The target was an HTH tetR-type domain-containing protein.

Target sequence: MRREEILDATVEQIEQRGIATTRITDVASSLGVSSGLIYYHFETKEQLIEATFAHAARLELDAARAVLSRPAPVVTRLKALLRLYSPTAKTVPGWRLWIDGYSAGLRDRGLSTVMQEMDEEWKRIFTALVEEGMASGDFHCADARRTVWRITLFLDGLAVQMVARRGPLKRDEAITWMREHTAAELGIDPDVLGSRR

Starting minibinder sequence: DDDDDDDDDDDAFEDEDDDALDEIEARIDAIFDDFQSGRATGKDRDDVFDQLDDLADEILDAMEDNNVTSPRAHRLLIYIARFTRAVVSSS

Predicted starting complex, target first:
Amino acid sequence: MRREEILDATVEQIEQRGIATTRITDVASSLGVSSGLIYYHFETKEQLIEATFAHAARLELDAARAVLSRPAPVVTRLKALLRLYSPTAKTVPGWRLWIDGYSAGLRDRGLSTVMQEMDEEWKRIFTALVEEGMASGDFHCADARRTVWRITLFLDGLAVQMVARRGPLKRDEAITWMREHTAAELGIDPDVLGSRR
Amino acid sequence: DDDDDDDDDDDAFEDEDDDALDEIEARIDAIFDDFQSGRATGKDRDDVFDQLDDLADEILDAMEDNNVTSPRAHRLLIYIARFTRAVVSSS
Repeated sequence: MRREEILDATVEQIEQRGIATTRITDVASSLGVSSGLIYYHFETKEQLIEATFAHAARLELDAARAVLSRPAPVVTRLKALLRLYSPTAKTVPGWRLWIDGYSAGLRDRGLSTVMQEMDEEWKRIFTALVEEGMASGDFHCADARRTVWRITLFLDGLAVQMVARRGPLKRDEAITWMREHTAAELGIDPDVLGSRR
Repeated sequence: DDDDDDDDDDDAFEDEDDDALDEIEARIDAIFDDFQSGRATGKDRDDVFDQLDDLADEILDAMEDNNVTSPRAHRLLIYIARFTRAVVSSS
């Protein structure tokens, strides 16, 4: 099926060039095909970009659901989800894509909808894990949904600082702040989150 | 001036990163072959879970290096989870 091959190649082009400078000819060249083949599947660049973001989001969310379902302790799964979500080591290909999508979504309602749905799904995934940890006694918080909002808002802010701002915040410092903030929200010892060194 | 030399040759290790994911996938496949041959038992199944968890961490480590393609790394995490579920269901 060539549709998914086109979408994978488009993710790579956007990660390198950004949405605004990625052209259908760039995608076609990377695949060794004609631009006509791309247009057969997608009438416009806008339609290709929206489908590409939906594709990338779905794949990342499926990976997150895979982590959520592991037969492992709640804390072990939390650490893995934080790594998958966090910008600490995935600053170039992961969060660069999502920040570009948020920016473009300000002027593209289809793309804005994709980004909103991805955010809602991530929050549902984290909320399910936090609820499980509350039930098992691993986490001590009053409201799983509000706790997840406070955690993810902090992580989103870190992503902007590390990826878009090139600020003075170093990767190790961001990891420390992420662990401290997350642990405080969950009522646990931050050292529990630090075993990943 | 040195400021003009640091452009975008981030791809120096991309083939090596794909090689790392190739190696990880081969190790998953080897564990799967041992499981299908019936060599896995109760305690051996706990060892399978530990190995699969280690491989998931290795994929996450590879993603942190910025040297792997995100779609492939995500697909390997999904593969590990489906295999883990199959092992759980067999007991």

None of these binders was made or tested; all structures and binding effects are computed predictions.

## Design 1: L60M/T69I

L60M/T69I was expected to weaken binding greatly. In the starting binder, the first baseline, Leu60 on helix 2 rested against the target's Ala80 and Arg83, while Thr69, in a loop, only grazed target Glu12. The variant could not be placed reliably on the target. Flexible methionine may have fitted less well than leucine, but the effects of the two substitutions could not be separated.

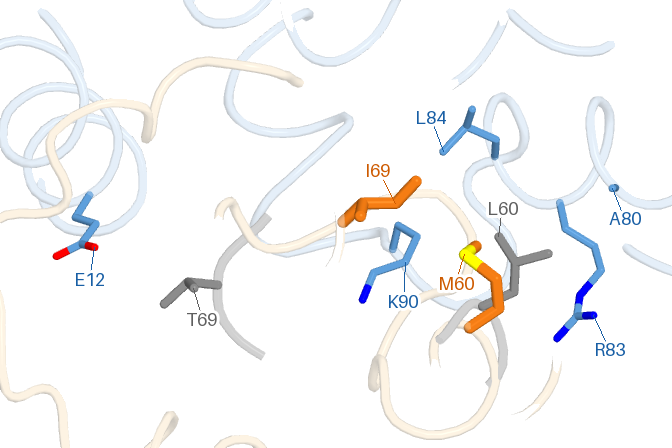
L60M/T69I is overlaid on the baseline pose near target Glu12, Ala80 and Arg83, with old side chains in gray, new ones in orange and target residues in blue. Dashes in these pictures mark polar contacts in a single prediction; the discussion ignores those that don't recur across predictions.

## Design 2: L60E/A81G

L60E/A81G was predicted to disfavor complex formation strongly. Glutamate put a charge where Leu60 had met the target's Ala80 and Arg83, and glycine removed the methyl group with which Ala81, on helix 3, touched target Ala66. No dependable pose emerged. Either loss of nonpolar contact could have been responsible, as could glycine's tendency to destabilize helices.

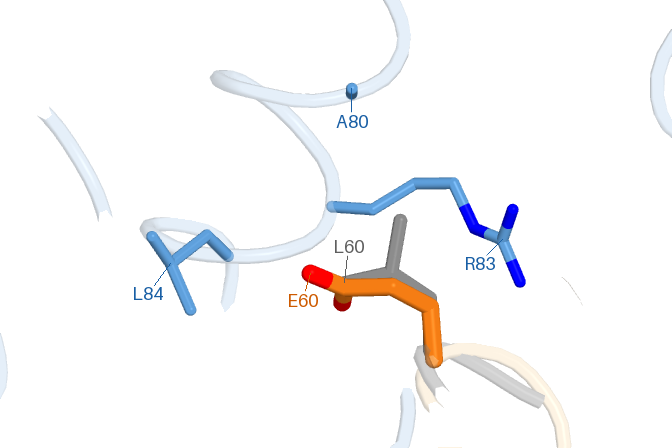
L60E is overlaid on the baseline pose beside target Ala80, Arg83 and Leu84.

## Design 3: I78A

The predicted effect of I78A was to reduce binding sharply. Ile78, on helix 3, had lain against the target's Asp62 and Ala63, and with alanine there the binder had no well-defined position. The small methyl group probably could not fill the space that isoleucine had occupied.

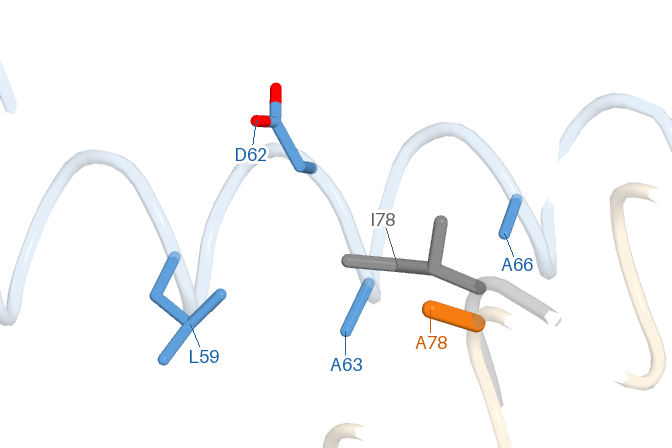
I78A is overlaid on the baseline pose beside target Leu59, Asp62, Ala63 and Ala66.

## Design 4: L60F

In the L60F variant, the modelled interaction with the target was weakened. Phenylalanine kept leucine's contacts with target Ala80 and Arg83 and also reached Leu84. The binder's Met63, however, lost its own contact with Leu84, while its Val88 gained one with target Pro71. The ring may have crowded out Met63, so that a larger side chain rearranged the packing without improving it.

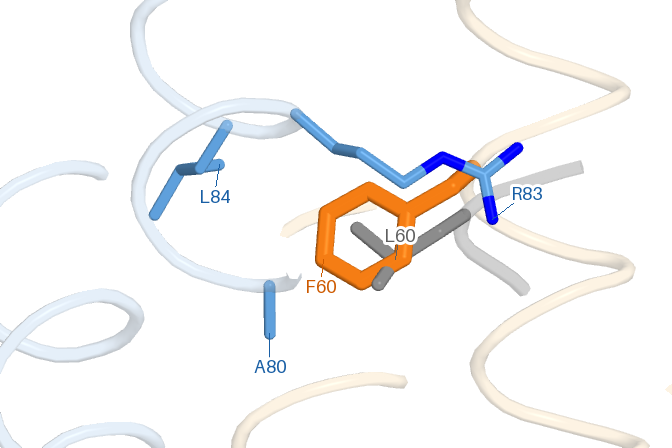
L60F is shown with target Ala80, Arg83 and Leu84.

## Design 5: I78N

In simulations of the complex, the I78N variant was predicted to bind far less favorably than the baseline. Its placement was too uncertain to show what replaced isoleucine's contacts with target Asp62 and Ala63. Asparagine is closer to isoleucine in size than alanine is, but it is polar. Together, I78A and I78N suggested that this position needed nonpolar bulk.

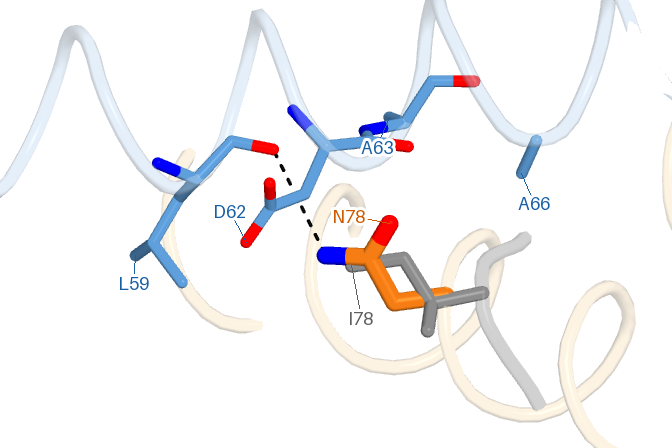
I78N is shown with target Leu59, Asp62, Ala63 and Ala66.

## Design 6: E64D/A81S

E64D/A81S was expected to weaken binding substantially. Glu64, on helix 2, had formed a salt bridge with target Arg83 and touched Ala89, while the binder's Ala81 had met target Ala66. Aspartate keeps the charge but shortens its reach, and serine brings a hydroxyl to a nonpolar contact. Either could have mattered, and the variant gave no trustworthy pose to examine.

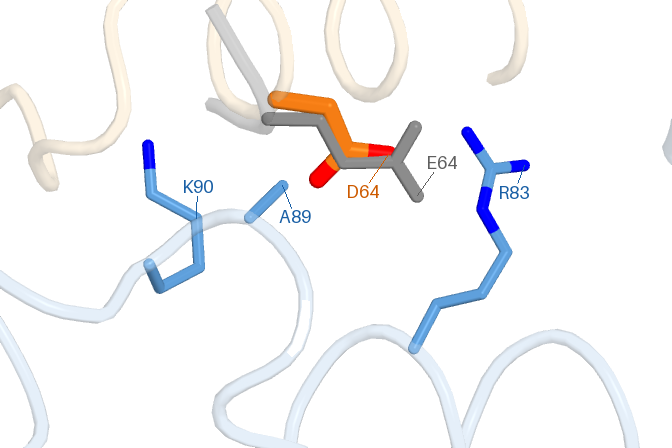
E64D is overlaid on the baseline pose beside target Arg83, Ala89 and Lys90.

## Design 7: D57S/R75I

According to the prediction, D57S/R75I likely disfavored complex formation. Asp57 on helix 2 had made a salt bridge with target Arg83, as had Arg75 on helix 3 with target Asp8. The variant adopted a different pose, in which Ser57 merely brushed the target's Ala89 and Arg171 and Ile75 had no lasting partner. The charge pairs may have helped to orient the binder, although neither was removed alone here.

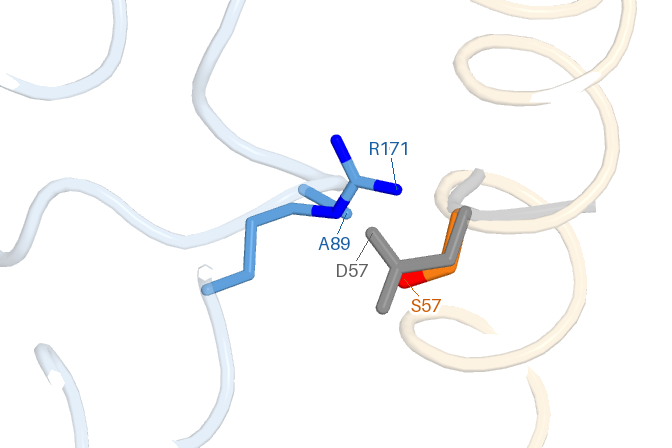
D57S is shown near target Ala89 and Arg171, with the old binder overlaid on the new pose.

## Design 8: A62M

Relative to the baseline, A62M reduced predicted binding. Neither alanine nor methionine at this helix 2 position made sustained contact with the target, yet the pose shifted. The contacts did not explain the loss, and the starting binder remained the baseline.

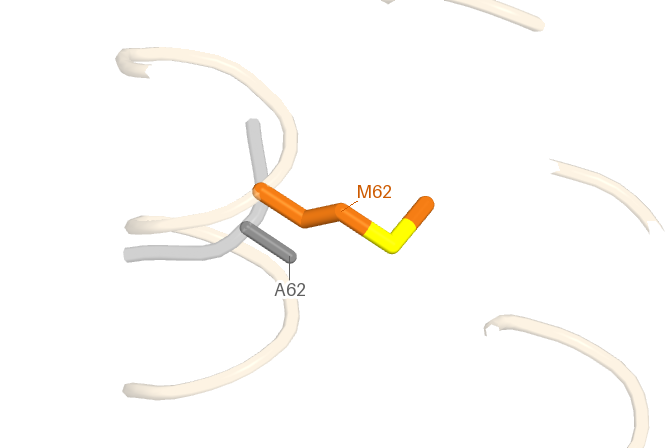
A62M is shown with no target residue close enough to draw.

## Design 9: I31L

In the I31L variant, the computed interaction with the target was strengthened. Residue 31, on helix 1, had no steady partner on the target before or after, but the binder's Arg75 gained a salt bridge with target Glu4. Leucine suits helices better than β-branched isoleucine and may have adjusted how the binder's helices sat together, an indirect effect at most. I31L was carried forward into the baseline.

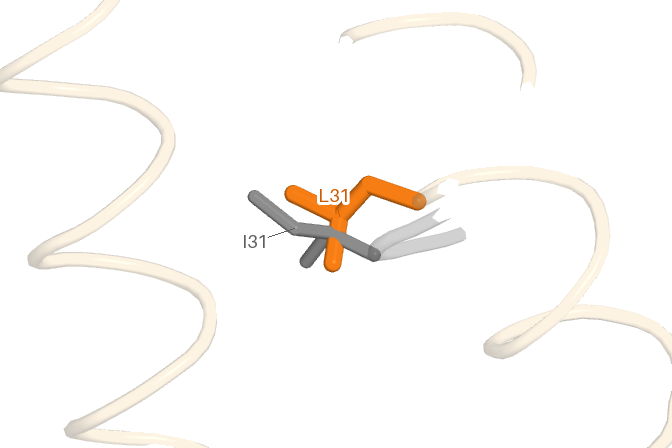
I31L is shown with no target residue within drawing range.

## Design 10: P71L

In simulations, the P71L variant was predicted to bind more favorably than the baseline. The binder's Pro71, near the start of helix 3, had touched target Asp8 and Val11; leucine kept these contacts and extended to target Leu59. The added nonpolar contact, perhaps with release of proline's backbone constraint, plausibly explained the gain.

The pose also shifted. Binder Asp61 gained a salt bridge with target Arg196, and hydrogen bonds involving the backbone joined binder Met63 to target Thr91 and binder Glu64 to target Arg171. In exchange, Glu64 lost its salt bridge with target Arg83, and binder Thr84 left the target's Pro71. P71L joined I31L in the baseline.

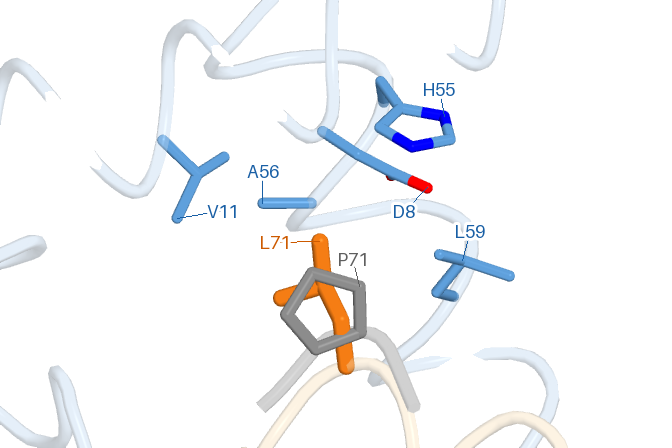
P71L is shown with target Asp8, Val11, His55, Ala56 and Leu59.

## Design 11: D11Y/L77Y

D11Y/L77Y was expected to improve binding. On helix 3, Leu77 had touched target Ala63, whereas Tyr77 lay against the target's Ala66 and Val67 and hydrogen-bonded to its Arg70. Tyrosine suits such a mixed surface, offering a ring for packing and a hydroxyl for a polar partner. The binder's loop residue 11, previously without stable contact, now skimmed target Ala89, Arg96, Met162, Val163 and Arg166. Tyr77 looked the likelier contributor, but neither substitution was tried alone. Both entered the baseline.

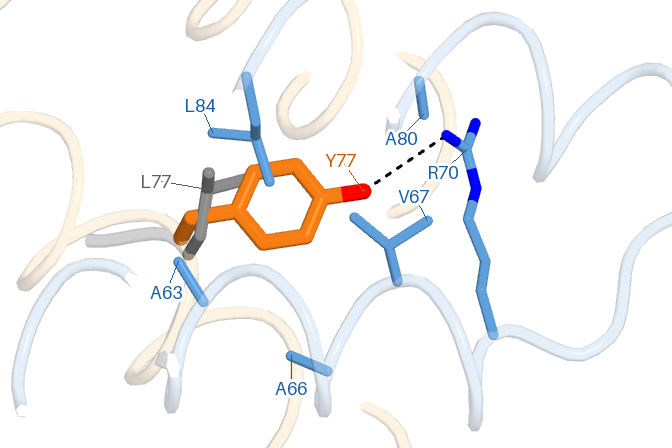
L77Y is shown with target residues including Ala63, Ala66, Val67 and Arg70.

## Design 12: V68S

V68S was predicted to disfavor complex formation markedly. The backbone of Val68, in the loop before helix 3, had hydrogen-bonded to that of target Val92; serine lost this bond and only brushed target Lys90. As the pose shifted, binder Thr69 gained a hydrogen bond to target Glu15, but Asp57 lost its backbone hydrogen bond to target Arg83 and its contact with Arg197, and binder Asp61 parted from target Arg196. Valine's branched side chain may have held the loop in shape for backbone pairing.

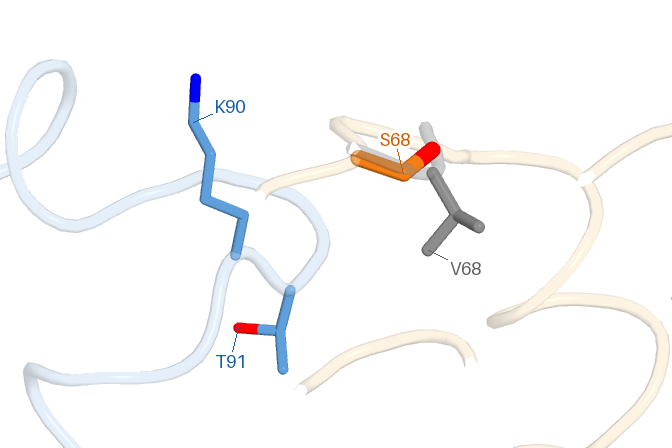
V68S is shown with target Lys90 and Thr91.

## Design 13: D54A

D54A did essentially nothing to predicted binding. Aspartate and alanine at this helix 2 position both made only glancing contact with target Arg197, so the charge apparently contributed little. The substitution was not retained.

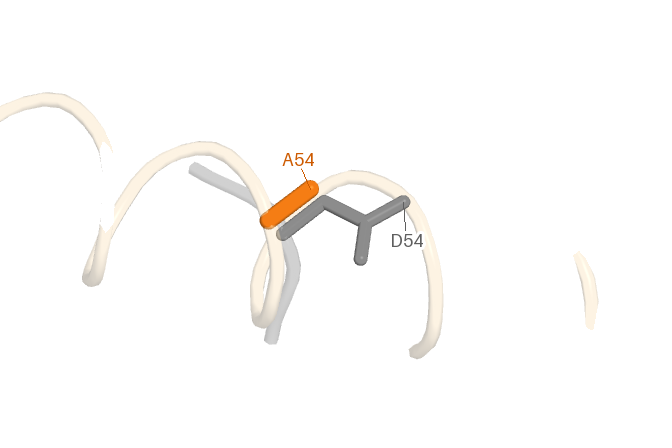
D54A is shown with no target residue near enough to include.

## Design 14: M63R/A81S

In the M63R/A81S variant, the modelled interaction was greatly weakened. Met63, on helix 2, had nestled against the target's Leu84 and Thr91 and made backbone-to-backbone hydrogen bonds with Lys90 and Thr91. Arginine still touched Leu84 but bonded instead to the target backbone at Arg83 and Leu84. Ser81 kept the contact with target Ala66.

Elsewhere, binder Asp57 lost its backbone hydrogen bond to target Arg83, binder Ile78 left target Leu59, and binder Glu16 approached the like-charged target Glu15. Lost backbone pairing was a plausible cause, though a cost from serine could not be excluded.

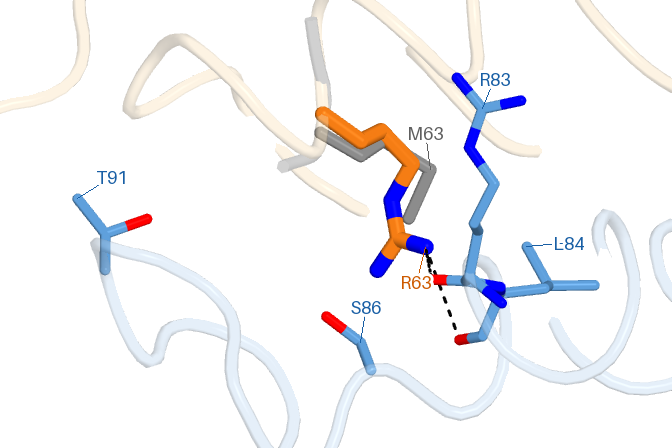
M63R is shown with target Arg83, Leu84, Ser86 and Thr91.

## Design 15: A56P

In simulations, the A56P variant was predicted to bind less favorably than the baseline. Both residues scarcely reached target Arg70, but proline lacks an amide hydrogen and probably distorted helix 2. Consistent with this, neighboring Asp53 lost its salt bridge with target Arg70, and the backbone hydrogen bond to target Arg83 passed from binder Asp57 to Leu60. Binder Ala81 also left target Ala66, while binder Glu16 neared target Glu15.

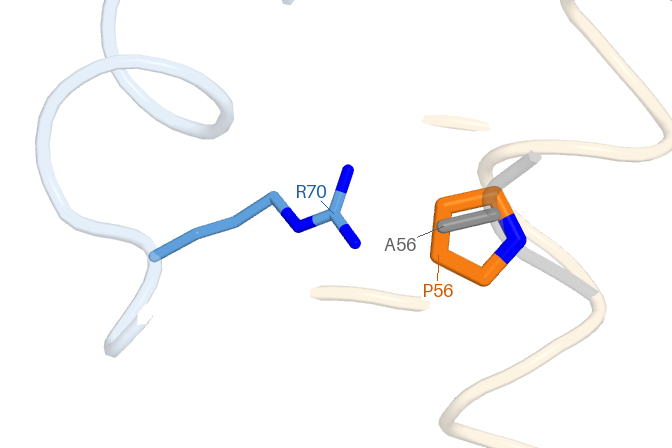
A56P is shown with target Arg70.

## Design 16: R75E

R75E was expected to weaken binding severely. Arg75 had formed salt bridges with the target's Glu4 and Asp8, hydrogen-bonded to His55 and leaned on Leu59. Glutamate retained the Leu59 contact but set a negative charge beside Asp8, probably turning attraction into repulsion. The pose shifted, and the binder lost the backbone hydrogen bond from Asp57 to target Arg83 and the salt bridge from Asp61 to target Arg197.

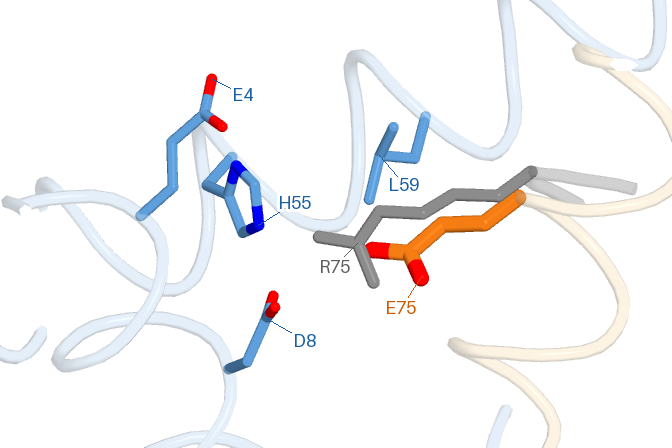
R75E is shown with target Glu4, Asp8, His55 and Leu59.

## The resulting binder

The best design overall was design 11, which carried D11Y/I31L/P71L/L77Y. Its interface was modelled with confidence, and it was predicted to bind far better than the starting binder.

Final sequence: DDDDDDDDDDYAFEDEDDDALDEIEARIDALFDDFQSGRATGKDRDDVFDQLDDLADEILDAMEDNNVTSLRAHRLYIYIARFTRAVVSSS

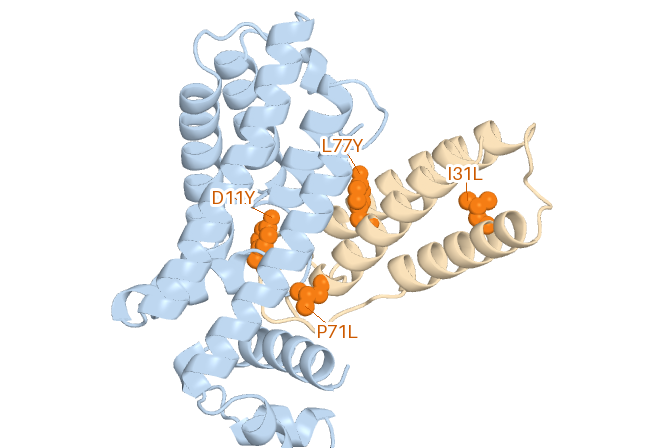
The whole final complex is shown with the target in pale blue, the binder in pale orange and side chains that differ from the start as orange spheres.

On binder helix 2, the predictions favored acidic residues at 53, 57 and 61, facing the target's Arg70, Arg83, Arg196 and Arg197, alongside nonpolar Leu60 and Met63. Met63, Val68 and Ser70 paired their backbones with the target loop from Lys90 to Val92. On helix 3, the preference was for nonpolar bulk at Leu71 and Ile78, which joined His74 around target Leu59, and for a positive Arg75 opposite target Glu4 and Asp8. Leu31 was predicted to help from outside the interface. Tyr11, Tyr77 and a small Ala81 were supported only by paired substitutions.

The predictions argued against a small or polar residue at binder position 78, phenylalanine at 60, methionine at 62, serine at 68, proline within helix 2 and a negative charge at 75.